Fitting a minibinder to the KH-like domain of GTPase Der

This site asks a binder to cover exposed aromatic and aliphatic side chains on a set of strands while also accommodating the arginines of the surrounding helices and loops. Greasy surfaces favor being buried, whereas charges are costly to bury without a partner. The target is the KH-like domain of GTPase Der from Symbiobacterium thermophilum, and the binder is a helical protein of 92 residues. All structures and binding effects here are model predictions, not experimental findings.

Target sequence: RRISTRELNDLVREAVALNPPPSDKGRRLKIFYATQPHVSPPGFVFFVNDSELVHFSYQRYLENQLRQTYAFEGTPINLYFRTRE

Starting binder: SLQAQLREVLRRRFEENGASDLSDVSDIAAEIFREVFGSPDPEVQESFQELIEELIDESDDIDDAIRFAAEVMVVYAEINGLREPLEAFLRQ

Folding the sequences together gives this model.
């Protein structure tokens, strides 16, 4: 299933509001936008300030939000994080 | 970088076409997508153009729209194993 970029970014904004990313040495992960470039399997790209700030627990949190909201339970999902230039 | 090279190509074509609108950026990006990746599945082509158009709707100006388009193209190529076609296109 393909999720529109608008729907995906609304979800991400809401997910971040409910559970803000942890700070790491005074730096906090900032997600600028997200998009879904492919559907088989569903693949989601998050453009961020620094991909090294994406901790495993937060990646899992984002994955769970996607699975719950869009019914991807039991479906493999790929998450990619890219630091913006 | 590949993004920087793509931004330069997008900007050049935007100017050569005498374009002035943000929507022209999405059309040019879709054109380059077809040139780089051949004749992709029509559903894939449509999905790419929809992604670019949605990102451009949130852009403040032409430079921002070009940056979004270049970012998406590079990511698409990398995730789908199509980096070499993109590099070959940019060498022309």
């Amino acid at each position: 299933r393909r999720i529109s970029t608008r729907e995906l970014n609304d979800l991400v904004r809401e997910a971040v509001a409910l559970n803000p990313p942890p700070s790491d040495k005074g730096r906090r992960l900032k997600i600028f936008y997200a998009t879904q470039p492919h559907v088989s399997p569903p693949g989601f790209v998050f453009f961020v300030n620094d991909s090294e700030l994406v901790h495993f627990s937060y990646q899992r949190y984002l994955e769970n939000q996607l699975r719950q909201t869009y019914a991807f339970e039991g479906t493999p999902i790929n998450l990619y994080f890219r630091t913006r230039e | 970088s590949l993004q920087a090279q793509l931004r330069e190509v997008l900007r050049r074509r935007f100017e050569e076409n005498g374009a002035s609108d943000l929507s022209d950026v999405s059309d040019i990006a879709a054109e380059i997508f077809r040139e780089v990746f051949g004749s992709p599945d029509p559903e894939v082509q449509e999905s790419f153009q929809e992604l670019i158009e949605e990102l451009i709707d949130e852009s403040d100006d032409i430079d921002d729209a070009i940056r979004f388009a270049a970012e998406v193209m590079v990511v698409y190529a990398e995730i789908n194993g199509l980096r070499e076609p993109l590099e070959a296109f940019l060498r022309q």

The binder initially meets the target mainly through helices 3 and 4. Every mutation is in the binder, and each variant is built on and compared with the current lead, the best design up to that point.

The first variant combines Glu54Lys, Asp57Asn, Val75Gly and Glu78Gln. Glu54 hydrogen bonds to target Thr5, Asp57 has no steady partner, Val75 rests on target Val45, Phe47 and Arg82, and Glu78 pairs with that arginine. In silico, affinity declines sharply, and no reliable pose emerges. Losing acids and hydrophobic bulk could both hurt, but their effects cannot be separated.

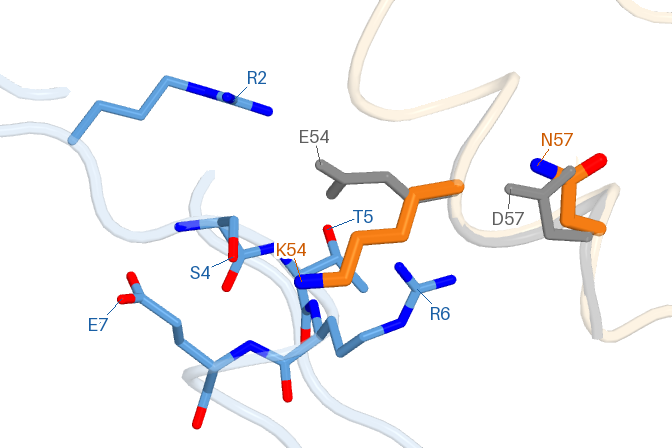
Glu54Lys and Asp57Asn overlaid on the earlier pose near target Arg2, Thr5 and Arg6, with old side chains gray, new ones orange and target residues blue. The close-ups each come from a single predicted structure, whose polar contacts are dashed; some don't hold up in repeat predictions, and the text doesn't count them.

Glu50Pro replaces a helix 3 residue with no steady target contact. Predicted binding improves, and this becomes the current lead. Pro50 only grazes target Arg2, while binder Arg67 gains a hydrogen bond to the backbone of target Glu85. Proline may subtly reshape the helix, but the contacts offer little explanation.

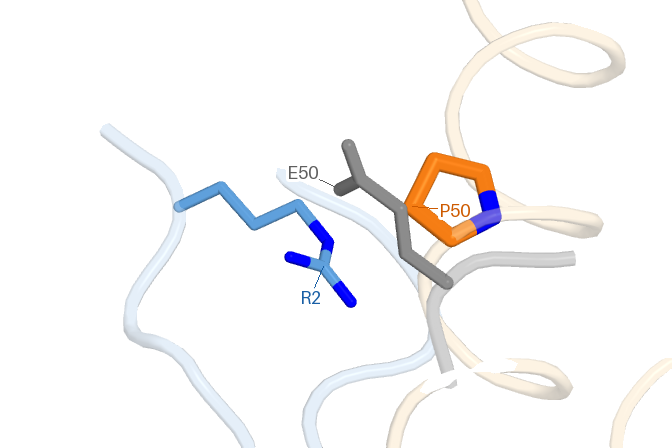
Glu50Pro beside target Arg2.

Leu55Gln changes a helix 3 leucine that lies against target Thr5 and Tyr33. Once it is in place, the binder is predicted to bind more loosely, and its placement becomes uncertain. A polar amide is probably a poor substitute for hydrocarbon against the tyrosine ring.

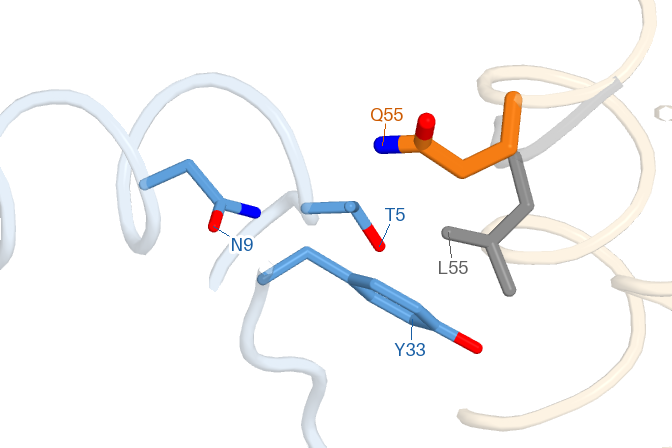
Leu55Gln overlaid on the earlier pose near target Thr5, Asn9 and Tyr33.

Next come Ser47His, Glu71Ser, Glu78Asp and Ile79Ser. Ser47 brushes target Arg2 and Pro37, and Ile79 contacts target Pro37 and Tyr80. Glu71 hydrogen bonds to target Tyr33, leans on Phe47 and forms a salt bridge with Arg84, while Glu78 pairs with target Arg82. If you make these mutations, predicted binding goes down steeply, with no dependable pose. The shortened helix 4 side chains may no longer reach their partners.

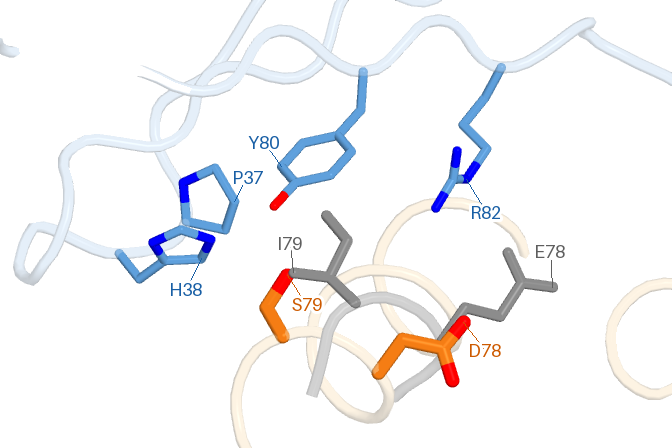
Ile79Ser and Glu78Asp with target Pro37, His38, Tyr80 and Arg82.

Leu51Met and Ile79Leu alter a helix 3 contact with target Thr35 and a helix 4 contact with target Pro37 and Tyr80. Computed affinity improves greatly, and both are carried forward. Met51 reaches target Pro37 as well as Thr35, and Leu79 keeps the same partners. Binder Ser47, Phe48 and Leu55 gain contacts, though Tyr76 loses one. A snugger hydrophobic fit is plausible, with the credit belonging to the pair.

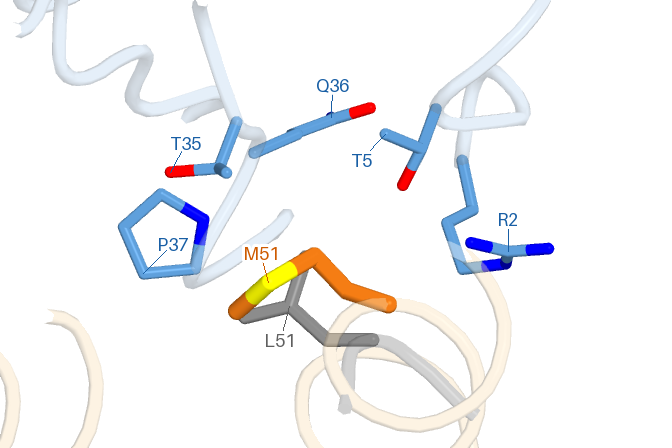
Leu51Met near target Thr5, Thr35 and Pro37.

Glu71Asn changes the helix 4 acid that engages target Tyr33, Phe47 and Arg84. Modelled binding worsens greatly. Asn71 keeps only the Phe47 contact, losing the hydrogen bond and salt bridge, and new contacts from binder Glu58, Arg67 and Phe68 do not compensate. This suggests that glutamate's reach and charge together let it link the tyrosine hydroxyl and the arginine.

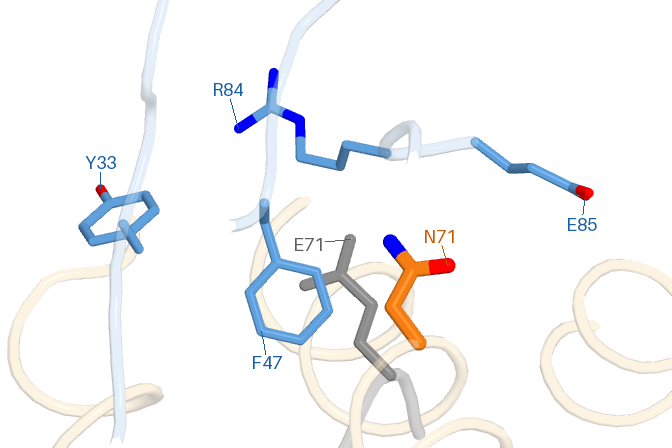
Glu71Asn with target Tyr33, Phe47, Arg84 and Glu85.

Glu46Thr and Leu55Asn both fall in helix 3, where Glu46 skims target Arg2 and Leu55 now covers target Thr5, Tyr33 and Thr35. With them, the binder is expected to bind far more loosely, and it finds no convincing pose. Another amide at 55 is the natural suspect, although Thr46 may contribute.

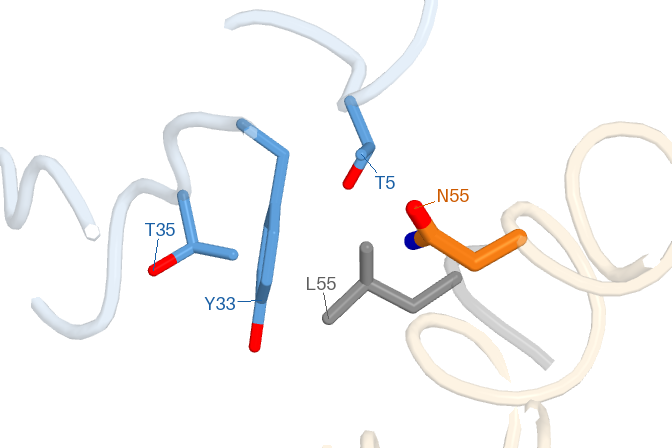
Leu55Asn overlaid on the earlier pose near target Thr5, Tyr33 and Thr35.

Glu43Val replaces a helix 3 residue that touches target Val39 and hydrogen bonds to its backbone. If you make it, predicted binding goes down. Val43 has no steady partner, and binder Phe48, Pro50 and Leu55 each lose a contact. Valine's side chain cannot hydrogen bond, so this end of the helix may be less well anchored.

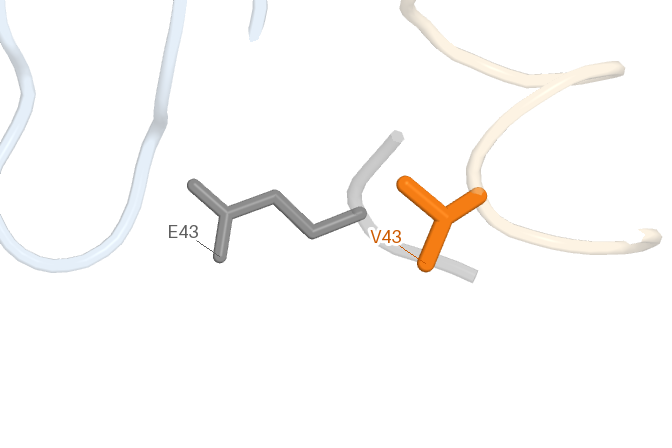
Glu43Val with the old binder overlaid on the new pose and no target residue close enough to draw.

Leu55Phe and Arg67Glu come together. Leu55 sits on target Thr5, Tyr33 and Thr35, while Arg67 in helix 4 lies against the like-charged target Arg84 and hydrogen bonds to the Glu85 backbone. In silico, affinity falls far below the current lead's, without a trustworthy pose. Removing a repulsion looks attractive on paper, but the ring may crowd position 55, or Glu67 may be unwelcome beside target Glu85.

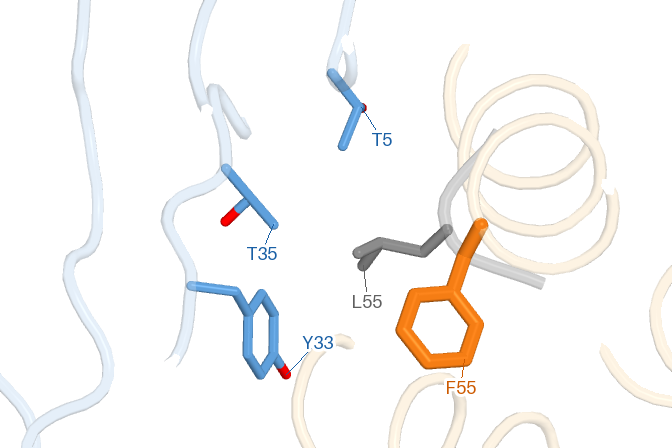
Leu55Phe overlaid on the earlier pose near target Thr5, Tyr33 and Thr35.

Another variant carries Ser1Phe, Ala4Tyr, Pro50Ser and Leu79Gly. At the binder's N-terminus, Ser1 hydrogen bonds to target Glu85 and Ala4 grazes it. Pro50 touches target Arg2, and Leu79 lies on target Pro37 and Tyr80. Predicted binding worsens greatly, leaving the pose unresolved. Glycine removes the side chain at 79 and tends to destabilize helices, making it one likely contributor.

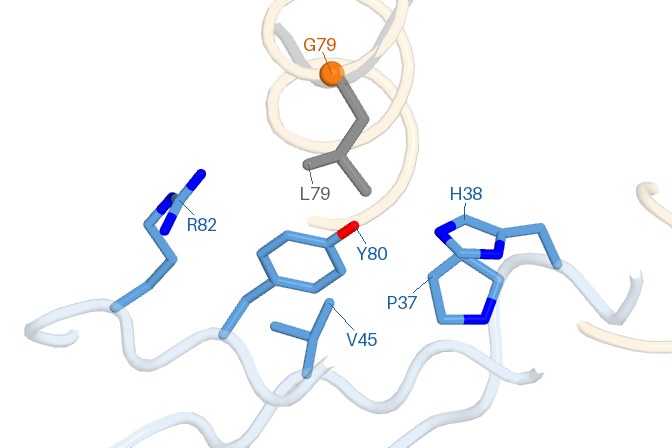
Leu79Gly overlaid on the earlier pose near target Pro37, His38 and Tyr80.

Met51Arg, Leu55Tyr, Glu71Leu and Glu78Asp change the residues covering target Thr5, Tyr33, Thr35 and Pro37, plus the acids paired with target Arg84 and Arg82. Once they are in, modelled binding is far looser and no credible pose remains. Leu71 cannot make glutamate's polar bonds, and Arg51 brings positive charge toward an arginine-rich surface, either of which could be costly.

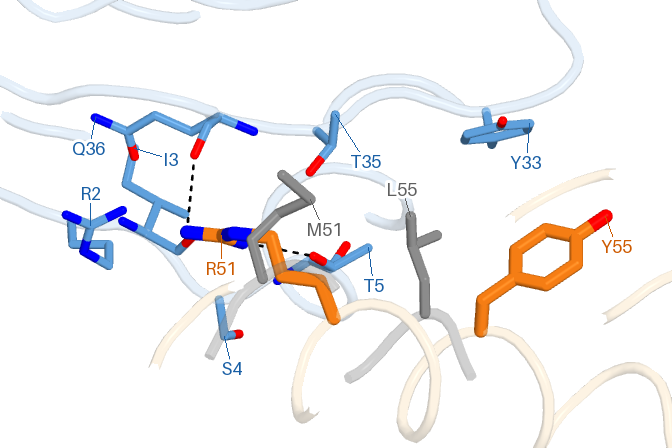
Met51Arg and Leu55Tyr near target Arg2, Thr5, Tyr33 and Thr35.

Consider Glu58Thr, Phe68Glu, Glu71Lys and Leu79Ile. Glu58 in helix 3 pairs with target Arg6, Phe68 in helix 4 touches target Tyr33, Glu71 links target Tyr33 and Arg84, and Leu79 meets target Pro37 and Tyr80. With these, expected binding goes down sharply and the binder cannot be placed reliably. Reversing the charge facing Arg84 is a probable cause, though not an isolated one.

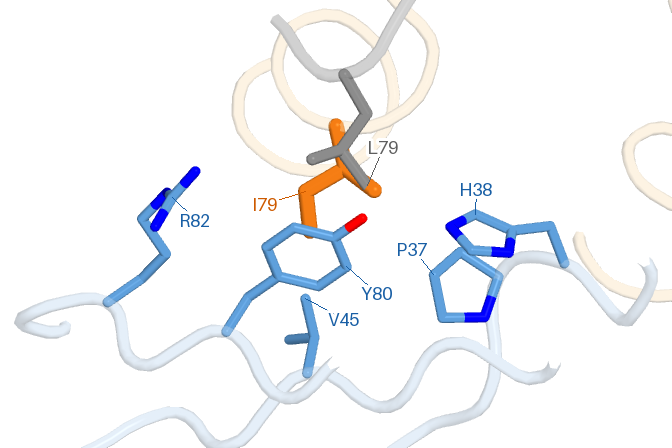
Leu79Ile near target Pro37, His38 and Tyr80.

Ser1Tyr, Glu54His, Leu55Met and Glu78Asp are combined next. Ser1 bonds to target Glu85, and Glu54 pairs with target Arg2, touches Ser4 and hydrogen bonds to Thr5. Leu55 covers target Thr5, Tyr33 and Thr35, and Glu78 pairs with target Arg82. Computed affinity declines a long way, with no settled pose. Disturbing two salt bridges at once may be responsible, so this says little about methionine at 55.

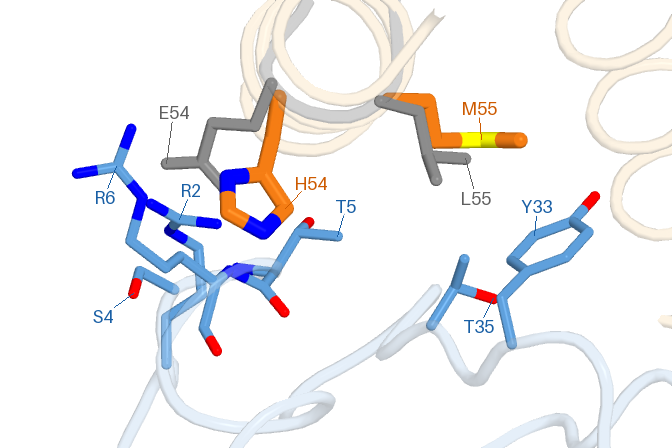
Glu54His and Leu55Met overlaid on the earlier pose near target Arg2, Thr5 and Tyr33.

The following variant has Gln3Leu, Arg7Tyr, Glu58Asp and Val72Leu. In helix 1, Gln3 touches target Glu85 and Arg7 brushes it. Glu58 pairs with target Arg6, and Val72 in helix 4 contacts target Phe47. Predicted binding worsens. Leu3 keeps its contact, Tyr7 and Asp58 have no steady partners, and Leu72 switches to target Thr35, which binder Met51 leaves. Aspartate may be too short, and the larger leucine may displace its neighbors.

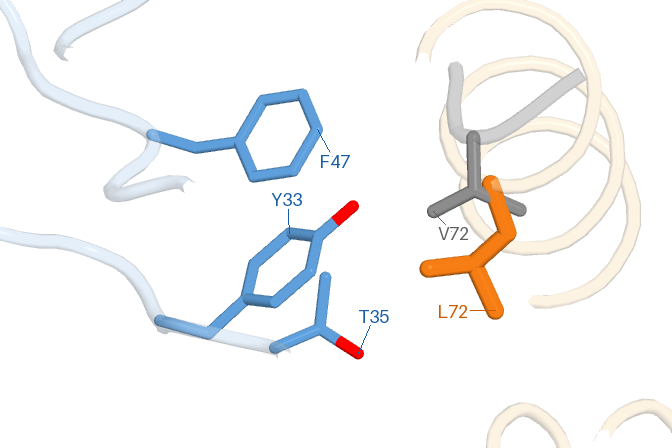
Val72Leu with target Tyr33, Thr35 and Phe47.

Val75Ala trims the helix 4 residue resting on target Val45 and Phe47. Once it is made, the binder is predicted to hold the target more loosely. Ala75 reaches only Val45, and binder Phe48, Pro50 and Leu55 each lose a contact. A lone methyl group apparently underfills this hydrophobic patch.

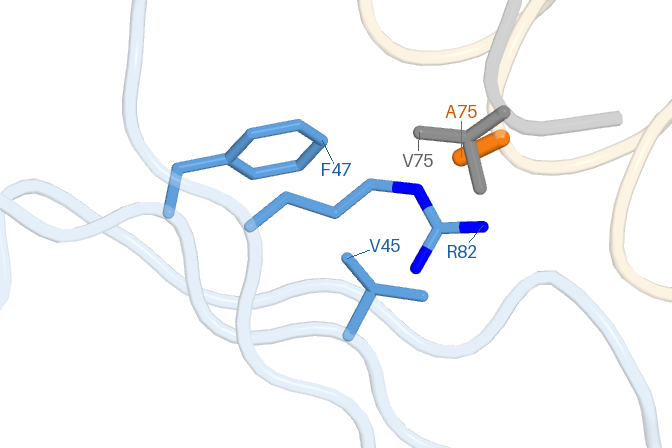
Val75Ala with target Val45, Phe47 and Arg82.

Gln3Asn and Met51Gln alter the residues touching target Glu85 and target Thr35 and Pro37, respectively. If you make both, modelled binding goes down. Asn3 still meets Glu85, while Gln51 trades methionine's contacts for one with target Arg2 and a hydrogen bond to the target Gln36 backbone. Binder Glu54 also loses its salt bridge to Arg2. The new bond probably does not repay these losses.

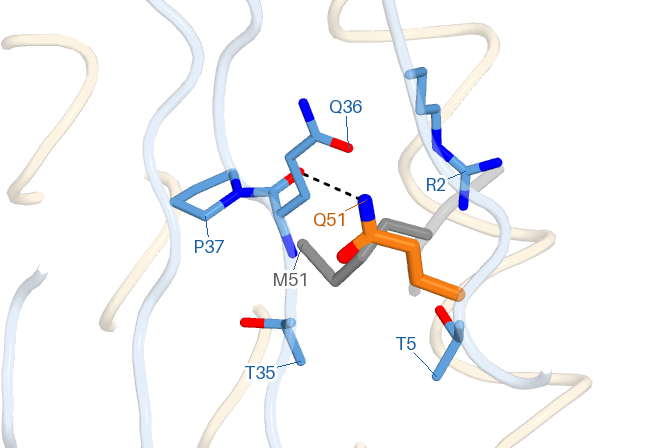
Met51Gln near target Arg2, Thr35, Gln36 and Pro37.

Ser47Leu, Leu55Ile, Glu58Arg and Glu71Lys change a contact with target Arg2, the cover over target Thr5, Tyr33 and Thr35, and the acids facing target Arg6 and Arg84. In silico, affinity declines steeply. In a shifted pose, Leu47 stays on Arg2 and Ile55 keeps only Tyr33. Arg58 and Lys71 bond to the target backbone at Phe32 and Thr83, and binder Asp64 takes over Arg84. These substitutes seem unable to offset two charge reversals facing arginines.

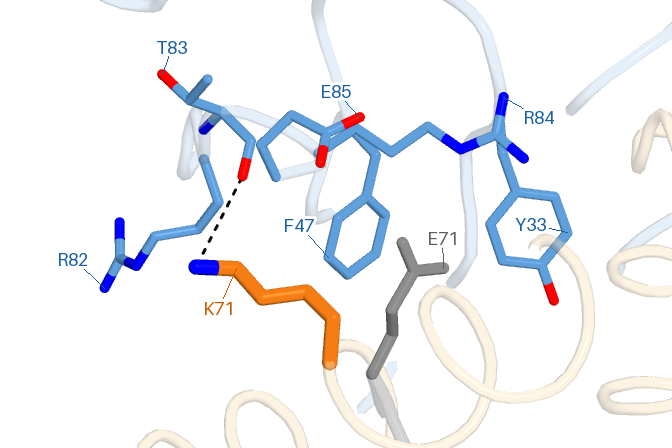
Glu71Lys near target Tyr33, Phe47, Thr83 and Arg84.

Pro50Glu, Met51Ser, Glu54Tyr and Asp57Glu all lie along helix 3. Pro50 touches target Arg2, Met51 covers target Thr35 and Pro37, Glu54 engages target Arg2, Ser4 and Thr5, and Asp57 has no steady partner. Predicted binding improves greatly, making this the current lead. The pose shifts, and Glu50 takes over the Arg2 salt bridge and the bond to the Thr5 backbone. Ser51 hydrogen bonds to target Thr5 and Thr35, Tyr54 lies along target Thr5, Arg6 and Asn9 and bonds to Arg13, and Glu57 pairs with Arg6. Binder Glu46 also pairs with Arg2, while Ser1 lets go of target Glu85. The mutations probably cooperate, with a small residue at 51 letting the helix reseat, but none is tested alone.

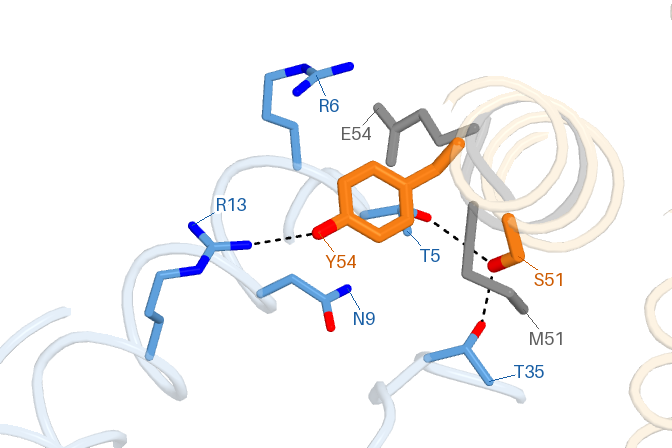
Glu54Tyr and Met51Ser with the old binder overlaid on the new pose, near target Thr5, Arg6, Asn9, Arg13 and Thr35.

That variant is the best overall, with a confidently modelled interface and far better predicted binding than the start. Its net mutations are Leu51Ser, Glu54Tyr, Asp57Glu and Ile79Leu, since position 50 has returned to glutamate.

Final binder: SLQAQLREVLRRRFEENGASDLSDVSDIAAEIFREVFGSPDPEVQESFQESIEYLIEESDDIDDAIRFAAEVMVVYAELNGLREPLEAFLRQ

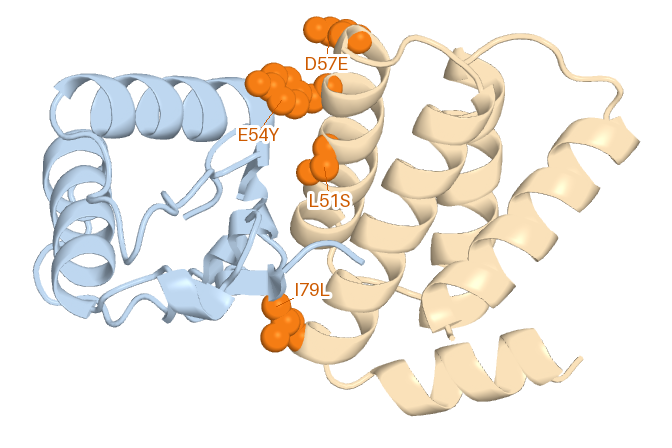
The whole final complex, with the target pale blue, the binder pale orange and side chains that differ from the start as orange spheres.

For this target, the predictions favor a hydrophobic center bordered by long acidic side chains. Single mutations give the clearest support to binder Glu71 linking target Tyr33 and Arg84, Leu55 against Tyr33, and Val75 filling the space over Val45 and Phe47. Glu43 is also preferred to valine, although its partner changes to target Arg2 in the final pose. Binder Leu79 covers target Pro37 and Tyr80, while Tyr76 and Asn80 add hydrogen bonds around target Thr35 to Pro37.

At the border, the best model places binder Glu46 and Glu50 by target Arg2, Glu57 by Arg6 and Glu78 by Arg82. It pairs a small hydroxyl at binder position 51 with a tyrosine at 54 that reaches target Arg13. Treat those helix 3 choices as a set, because proline at 50 and methionine at 51 suit the earlier pose.

The predictions argue against an amide at 55, a short neutral residue at 71 and a smaller side chain at 75. Less directly, since the evidence comes from combined mutations, they discourage aromatics at 55, stripping the side chain at 79, shortening the acids at 58 and 78, and placing positive charges opposite the target's arginines.